# Reading a minibinder's interface with the A-factor receptor protein

Our target was the A-factor receptor protein from Rhodococcus. The site was a stretch of helices and connecting loops toward its amino terminus, and facing it was a minibinder of 94 residues.

The target sequence: MAKQARAAATRHQVLEGAALSFEKLGYGGASLSGILSYADVTKGALYFHFESKEALAWAVIKEQHAMAMLAAQRVLATAQSPMEAILLCAKEMARQLLTEPIVRAGVRLTLELGTSRGPATDPYIDWTDTLVALAGKAREAGELRATVDPAALARFLVSSFTGMQLVSEALTGRADLYERLADMWGLLLPSIASPDMLPRLLELVALRDDVAS

The starting binder: PTLDDLNPYQERFEVFDKRLEAKHARAVRRGDSPERIAAMERGLAELDALDEAAMAGFNVFKKLPDDDDEGLSGVIRFFEALADRSQEVAEAFD

Predicted starting complex, target first:
């Protein structure tokens, strides 16, 4: 028990150090020695837990995705409607990008490495599938216009969020991330939301988190 | 064979990595010539390649049968060669 708990803690330290290095330098720019410096662990600890730099990068992507999906499960448990769940998941993903180095690194690495060569779980596919299901439920509940294709909306949301946060990072270090997310919804919701639901959905977009502000 | 059999070689790796990293950081702060900084960066890239080779060797070690003394000796010689090369790379800038 104690040895297993220490091994798990050391593995997580390696992941955190790797995340800081990959976030700053990307996959190609990160070195194993740089990762060790951020993690404050030995080469032996690194070698024990990971077979290669690439395996370490995939582990960061996997951890990022696990954090995102766990947060989505919590949103689904408390959201009052499918469309509210979609809005809150996007806001939570933005929050994780602002606060979690593993999330920032994982998103960057997903773009750099491509997902076709990775482990069985693909973050883009899993998020698209999740959003297809939620958008379908939202349309069945009358929250979306009947003409909205749930699969097309899901693909648009994954692509738009990915591009929006990338540009926010490049231009402002994500300082305007929440503003850009609100702009995205302000432009999109009038075209997809049923008229009865639009005012409530825009109100949810406008809500501010005191911790985030 | 055990993880302890490799510890001395791993410790040598860490010494030489940290030594060259510190020299490079000082050279950048002092504004040393671009040629000297570039040479140190090539040295650091070689040390990173040696680290990747060490990870591959450790994977071989983890797969060795407990009683494969010849295999263990081969892995130890491999780690020794990597540690010797990392020393050469780092000491080029002493």
């Amino acid at each position: 028990m104690a040895k297993q708990a220490r091994a798990a803690a050391t593995r997580h330290q390696v992941l955190e150090g790797a995340a800081l290095s990959f976030e700053k330098l990307g996959y190609g720019g990160a070195s194993l020695s740089g990762i060790l410096s951020y993690a404050d662990v030995t080469k032996g600890a690194l070698y024990f837990h990971f077979e290669s730099k690439e395996a370490l990068a995939w582990a960061v992507i996997k951890e990022q995705h696990a954090m995102a999906m766990l947060a989505a499960q919590r949103v689904l448990a408390t959201a009052q409607s499918p469309m509210e769940a979609i809005l809150l998941c996007a806001k939570e993903m933005a929050r994780q990008l602002l606060t979690e180095p593993i999330v920032r690194a994982g998103v960057r690495l997903t773009l750099e490495l491509g997902t076709s060569r990775g482990p069985a779980t693909d973050p883009y596919i899993d998020w698209t599938d999740t959003l297809v299901a939620l958008a379908g439920k939202a349309r069945e509940a009358g929250e979306l216009r009947a003409t909205v294709d749930p699969a097309a909306l899901a693909r648009f949301l994954v692509s738009s969020f990915t591009g929006m946060q990338l540009v926010s990072e490049a231009l402002t270090g994500r300082a305007d991330l929440y503003e850009r997310l609100a702009d995205m919804w302000g432009l999109l919701l009038p075209s997809i939301a049923s008229p009865d639901m639009l005012p409530r959905l825009l109100e949810l977009v406008a809500l501010r988190d005191d911790v985030a502000s | 064979p055990t993880l302890d059999d490799l510890n001395p070689y791993q410790e040598r790796f860490e010494v030489f990595d940290k030594r060259l990293e510190a020299k490079h950081a000082r050279a950048v702060r002092r504004g040393d010539s671009p040629e000297r900084i570039a040479a140190m960066e090539r040295g650091l890239a070689e040390l990173d390649a040696l680290d990747e080779a060490a990870m591959a060797g450790f994977n071989v070690f983890k797969k060795l049968p407990d009683d494969d003394d010849e295999g263990l000796s081969g892995v130890i010689r491999f780690f020794e060669a990597l540690a010797d090369r990392s020393q050469e790379v780092a000491e080029a800038f002493d």

Every structure and binding effect here was computed, and nothing was measured.

Picture the target first. It offered hydrophobic surface at L32, Y47 and F48, positive charges at K43 and K53, and loops around S31 and from F50 to S52. The binder's first helix lay along target S33, K43, Y47 and F48, while its second ran from S31 and L32 across to the E51 loop. Each trial altered the current lead, meaning the best design so far, and was compared with it. All changes were in the binder.

## The second helix and target L32

Trial 1 combined M55->E and F58->L, and the variant ranked lower than the start. Binder M55 had nestled among target L32, Y47 and the F50 to S52 loop, while F58 rested against target Y47 and F48. The variant could not be placed reliably. A charge in that partly greasy hollow may have been costly, as may the loss of the ring, but the pair left the two unresolved.

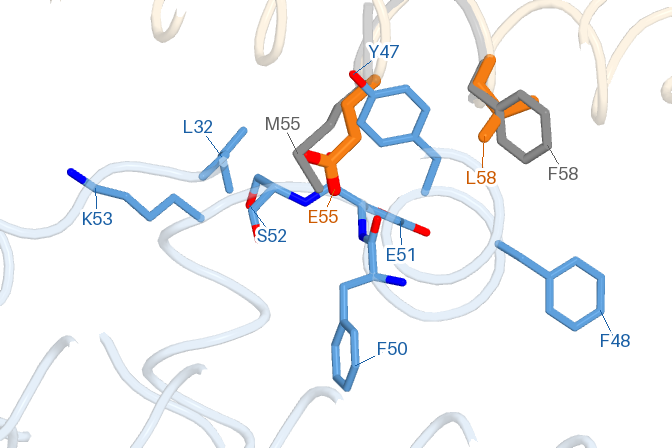
M55->E and F58->L laid onto the earlier pose near target L32, Y47 and F48, with old side chains gray, new ones orange and target residues blue. Only one of the repeated predictions is pictured each time, with dashes for its possible hydrogen bonds; the text counts only contacts that most of the models share.

In trial 2, D51->Y was expected to give a weaker binder. The aspartate had touched target L32 and formed a salt bridge, a pairing of opposite charges, with K43. No dependable arrangement emerged for the tyrosine, but a bulky, neutral ring was presumably a poor substitute beside that lysine.

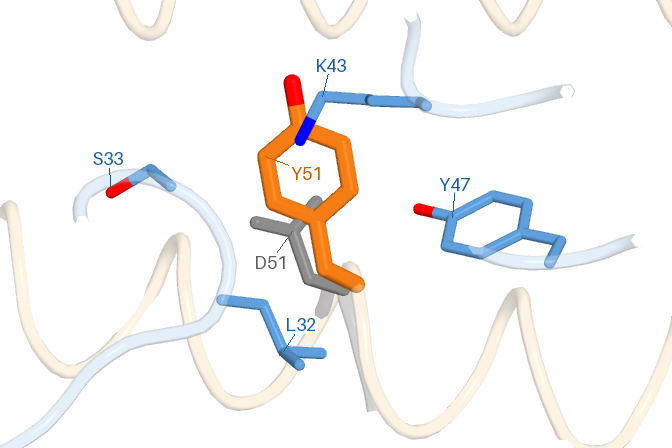
D51->Y laid onto the earlier pose, with target L32, S33, K43 and Y47.

Trial 3 made the change E52->Q, and the design ranked far higher. The glutamate had only grazed target L32 and K53, whereas glutamine settled against both. Nearby, binder D51 gained a backbone hydrogen bond to target Y47, and binder M55 reached target L46. You might have preferred an acid next to a lysine, but a neutral amide was probably easier to tuck against the leucine. This became the current lead.

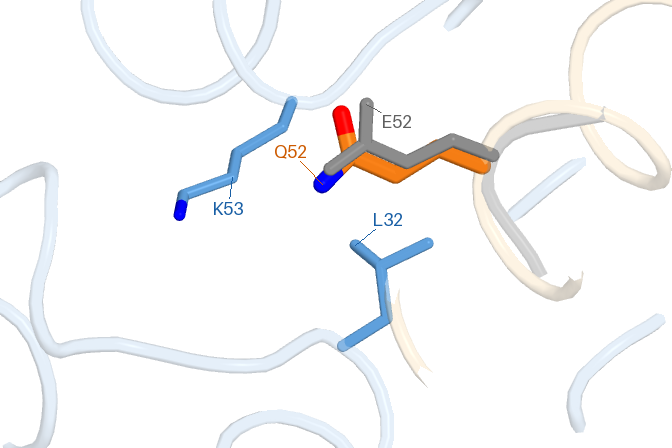
E52->Q beside target L32 and K53.

## Target K43 and the aromatic patch

With D17->E, trial 4 ranked about level with the current lead. Either acid, projecting from the first helix, lay against target S33 and paired with K43. The position apparently tolerated extra length when the charge was preserved. The lead kept D17.

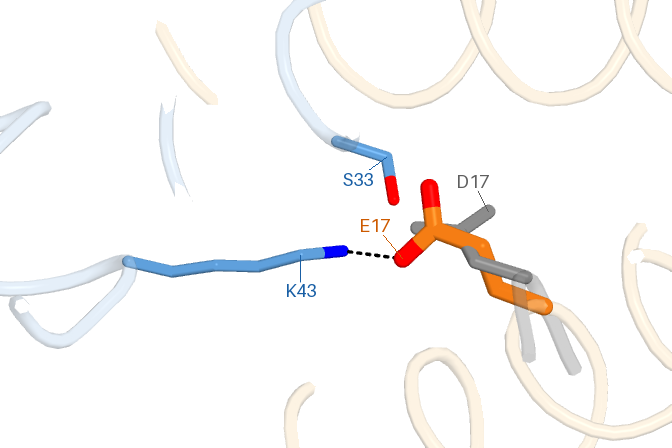
D17->E with target S33 and K43.

Trial 5 tried F58->Y, which was expected to make a stronger binder. In the current lead, the phenylalanine contacted only target Y47, while tyrosine spanned Y47 and F48. Binder N59 also gained a hydrogen bond to the backbone of target F50, although the backbone bond from binder D51 to target Y47 disappeared. Fuller coverage of the aromatic patch was a plausible explanation, and Y58 was carried forward with Q52.

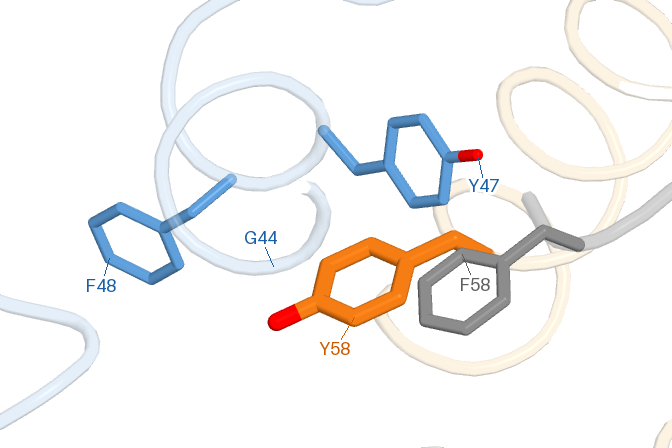
F58->Y near target G44, Y47 and F48.

Trial 6 paired F13->Y with M55->T and ranked far lower. Binder F13 had leaned on target K43, and M55 had filled the hollow lined by target L32, L46, Y47 and the adjoining loop. The variant's position was uncertain. Short, branched threonine may have left that hollow underfilled, though this trial could not apportion the loss.

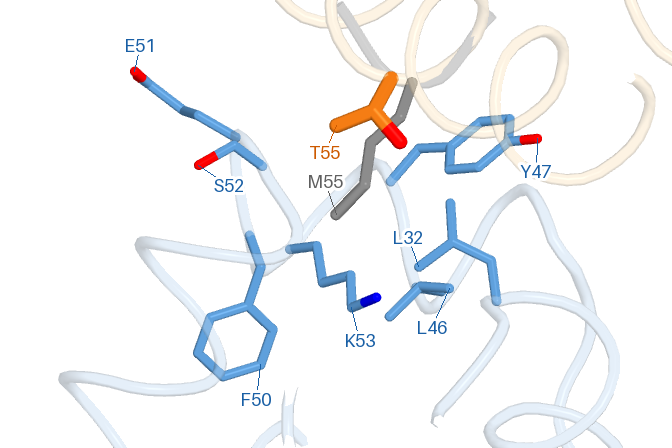
M55->T laid onto the earlier pose, among target L32, L46, Y47 and F50 to K53.

## Around the target's F50 to S52 loop

D51->E and N59->K came together in trial 7, and the result was expected to be a far weaker binder. In the current lead, D51 paired with target K43, while N59 hydrogen-bonded to the backbone of target Y47 and F50 and touched E51. Without a trustworthy structure for the variant, we could only infer that one or both longer side chains fitted these polar contacts poorly.

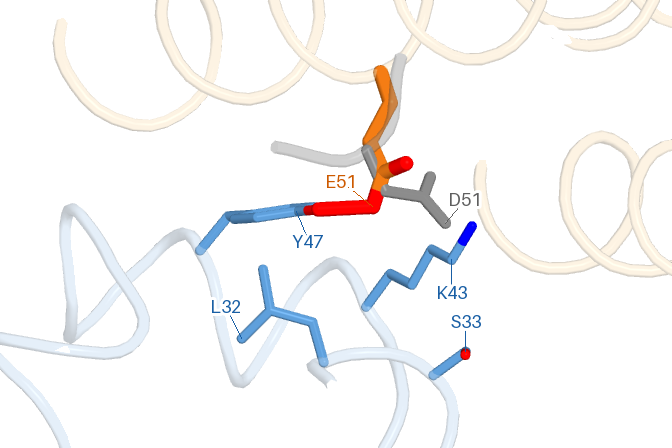
D51->E with target L32, S33, K43 and Y47.

Trial 8 introduced Q52->M and N59->M, and it ranked far below the current lead. Binder Q52 had lain against target L32 and K53, and N59 had held the target backbone. Neither methionine could be located with confidence. Methionine lacks asparagine's hydrogen-bonding amide, which suggested one cause, but the change at 52 could also have contributed.

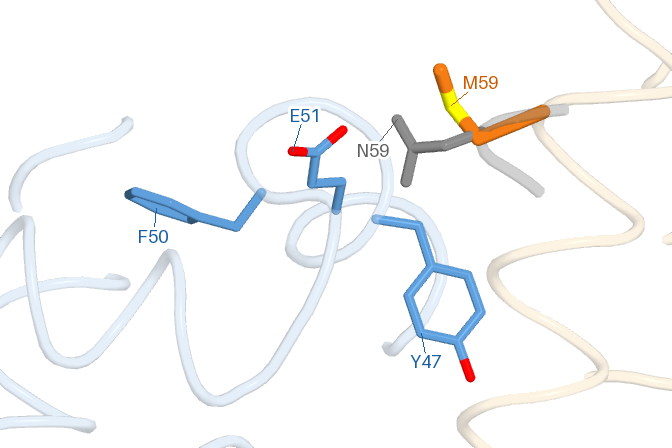
N59->M beside target Y47, F50 and E51.

In trial 9, M55->W ranked far lower. Tryptophan retained methionine's neighbors, reached target K53 and hydrogen-bonded to the backbone of F50 and E51. But look at the surroundings: binder Q52 lost target K53, binder A54 lost target Y47, and binder Q10 lost its hydrogen bond to the backbone of target G44. The large, rigid ring seemed to make its own contacts at the expense of the wider fit.

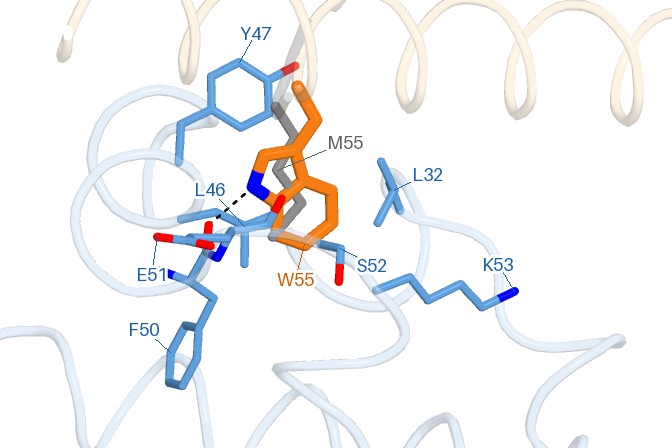
M55->W among target L32, L46, Y47 and F50 to K53.

## The first helix and the target's S31 loop

Trial 10 took F13->Y alone, and this was expected to be a much weaker binder. Both rings rested on target K43. Binder Q10 lost its bond to target G44 while binder D51 regained its backbone bond to target Y47, so the contacts did not readily explain so large a drop. The result did mean that trial 6 could not be blamed on threonine alone.

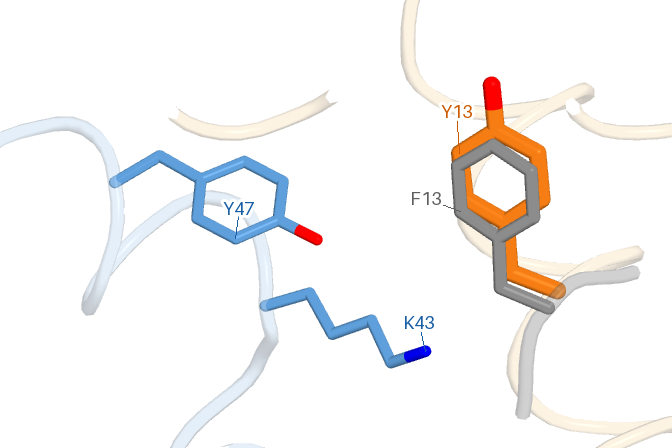
F13->Y with target K43 and Y47.

For trial 11 the change was D48->G, which ranked far lower. This aspartate, on the second helix, had sat against target S31 and hydrogen-bonded to the backbone of L32. The variant had no well-defined placement. Glycine removed the side chain entirely and may also have loosened the helix, and either effect could have mattered.

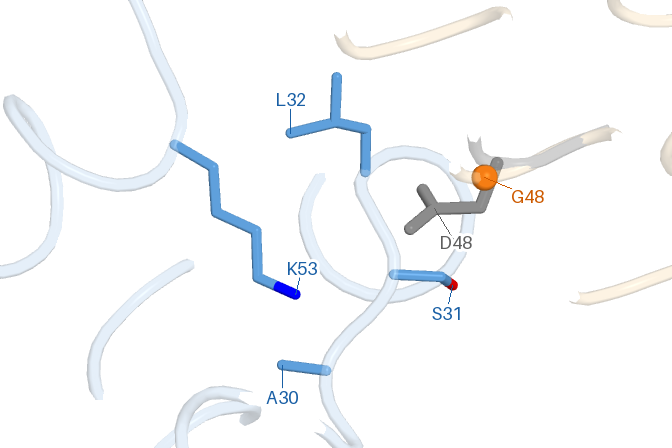
D48->G laid onto the earlier pose, near target A30, S31, L32 and K53.

Trial 12, D4->I, ranked lower than the current lead. The aspartate, early in the first helix, had no consistent partner, whereas the isoleucine's backbone hydrogen-bonded to the backbone of target A2 and Q4. Meanwhile binder Y58 left target F48, and binder Q10 and N59 lost their bonds to target G44 and Y47, respectively. Engaging the target's amino terminus apparently did not repay the losses at the main site.

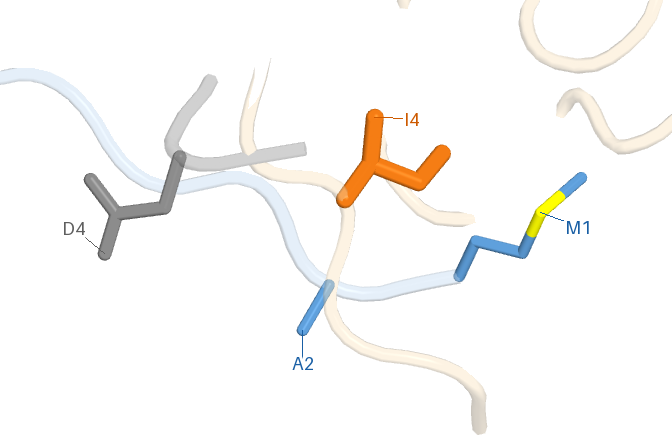
D4->I near target M1 and A2, with the old binder laid onto the new pose.

Trial 13 combined Q10->L and A54->T, giving what was expected to be a stronger binder. Glutamine had bonded to the backbone of target G44 and touched Y47, while leucine lay against both K43 and Y47. That made chemical sense, since a lysine has a long hydrocarbon stem beneath its charge. On the second helix, threonine replaced alanine's simple contact with a hydrogen bond to target Y47. Binder E14 and D51 also regained hydrogen bonds to target K43 and Y47, respectively. This trial could not divide the credit, and both changes entered the current lead.

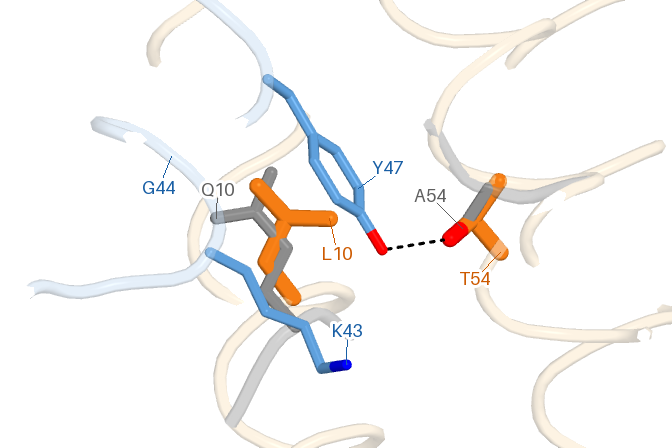
Q10->L and A54->T around target K43, G44 and Y47.

## The charged and polar contacts

In trial 14, D17->N with D48->Q ranked far lower. Binder D17 had formed a salt bridge with target K43, and D48 had bonded to the backbone of target L32. Their neutral replacements merely brushed the surface, N17 at target S33 and K43, and Q48 at target S31. Binder D51 and Q52 also came away from target L32. One or both acids probably helped seat this end of the interface.

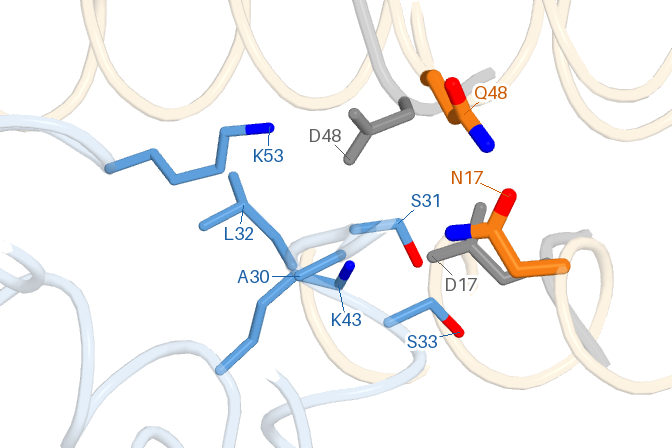
D17->N and D48->Q with target S31, L32, S33 and K43.

The change in trial 15, E14->T, left the ranking essentially unmoved. Glutamate had contacted target K43 and hydrogen-bonded to its backbone, while threonine hardly reached it. So a hydrogen bond that looked useful seemed to contribute little overall. The current lead retained E14.

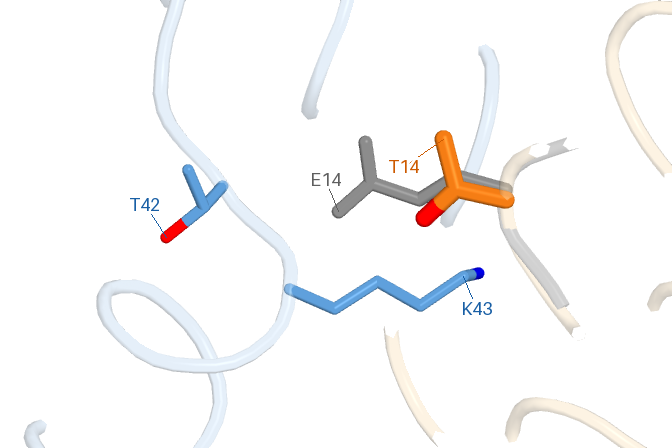
E14->T beside target T42 and K43.

Trial 16 brought N59->Q and K63->R, and the variant was expected to bind about as well as the current lead. Glutamine preserved the hydrogen bonds to the backbone of target Y47 and F50, and arginine preserved the salt bridge to target E51. Each offered the same kind of chemistry as its predecessor, which likely explained the tie. Neither was carried forward.

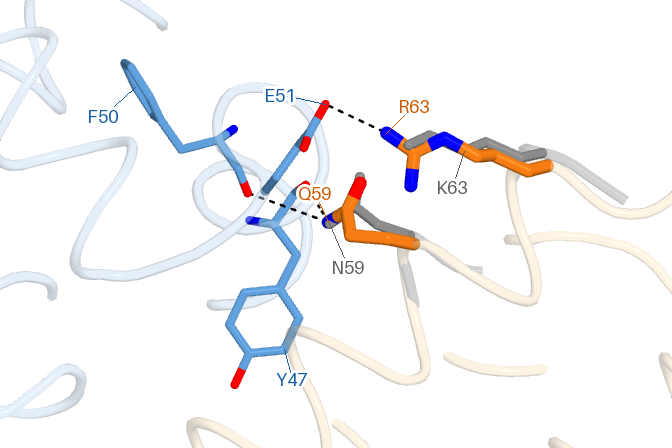
N59->Q and K63->R with target Y47, F50 and E51.

## Along the stem of target K43

Trial 17 made the change L10->Q, and the design ranked far lower. Where leucine had covered target K43 and Y47, glutamine only skimmed K43 and G44. Binder T54 still touched target Y47 but lost its hydrogen bond, and binder M55 and Y58 lost target L46 and F48, respectively. Because T54 stayed, this isolated leucine's value in that setting, and suggested that the threonine's bond depended on it.

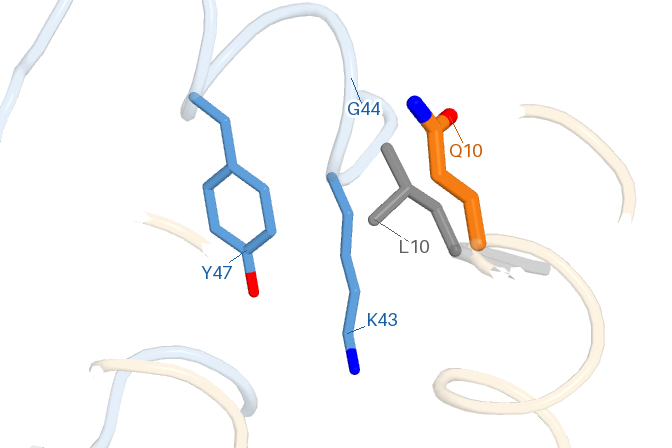
L10->Q near target K43, G44 and Y47.

With F13->N and E14->K, trial 18 was expected to yield a far weaker binder. Both original residues had lain against target K43, and the variant found no reliable placement. Asparagine removed an aromatic surface, while lysine put a positive charge near another. Either could have hurt: the tolerance of threonine at 14 did not guarantee tolerance of a reversed charge.

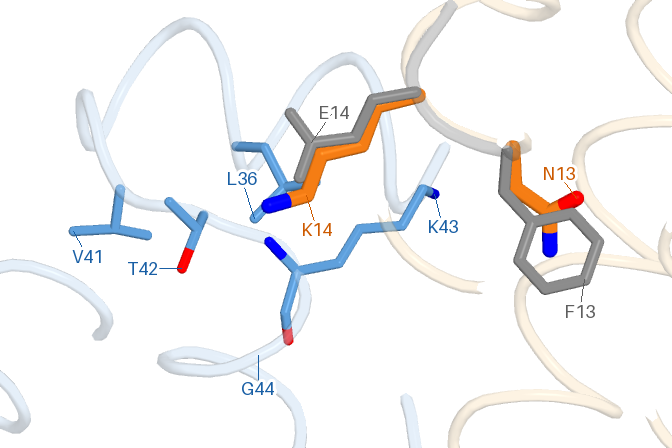
F13->N and E14->K laid onto the earlier pose, near target L36 and V41 to G44.

## The whole interface

The best design overall was the one from trial 13, carrying Q10->L, E52->Q, A54->T and F58->Y. It ranked far higher than the start, and its interface was predicted with confidence.

Its sequence: PTLDDLNPYLERFEVFDKRLEAKHARAVRRGDSPERIAAMERGLAELDALDQATMAGYNVFKKLPDDDDEGLSGVIRFFEALADRSQEVAEAFD

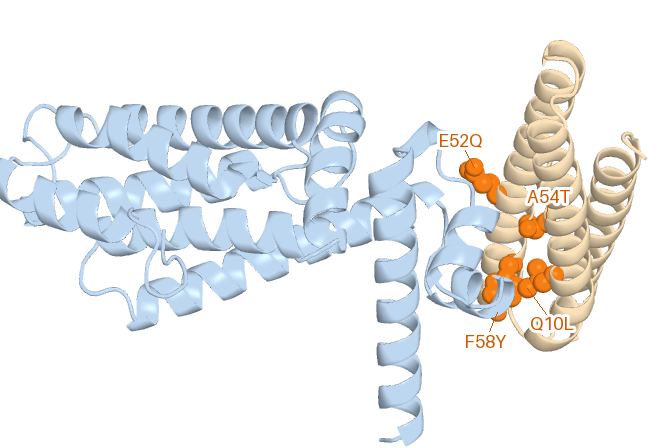
The whole final complex, with the target pale blue, the binder pale orange and side chains that differ from the start as orange spheres.

So what did this target want from a binder? For packing, the predictions favored leucine at 10 across target K43 and Y47, phenylalanine at 13 against K43, flexible methionine at 55 in the hollow beside L32, and tyrosine at 58 over Y47 and F48. At binder position 52 they preferred neutral glutamine to glutamate. Threonine at 54 accompanied the leucine, with no benefit shown on its own.

Around that core, they favored an acid at binder position 17 and aspartate at 51 facing target K43, and aspartate at 48 facing the backbone of target L32. Either amide served at binder position 59, alongside either lysine or arginine at 63, and position 14 accepted threonine.

The predictions argued against tyrosine at binder positions 13 or 51, tryptophan at 55, glycine at 48, isoleucine at 4, and neutralizing 17 and 48 together. They also disfavored every paired change that removed the amide at 59 or the methionine at 55. Above all, they favored side chains that fitted their own place while leaving their neighbors seated on the target.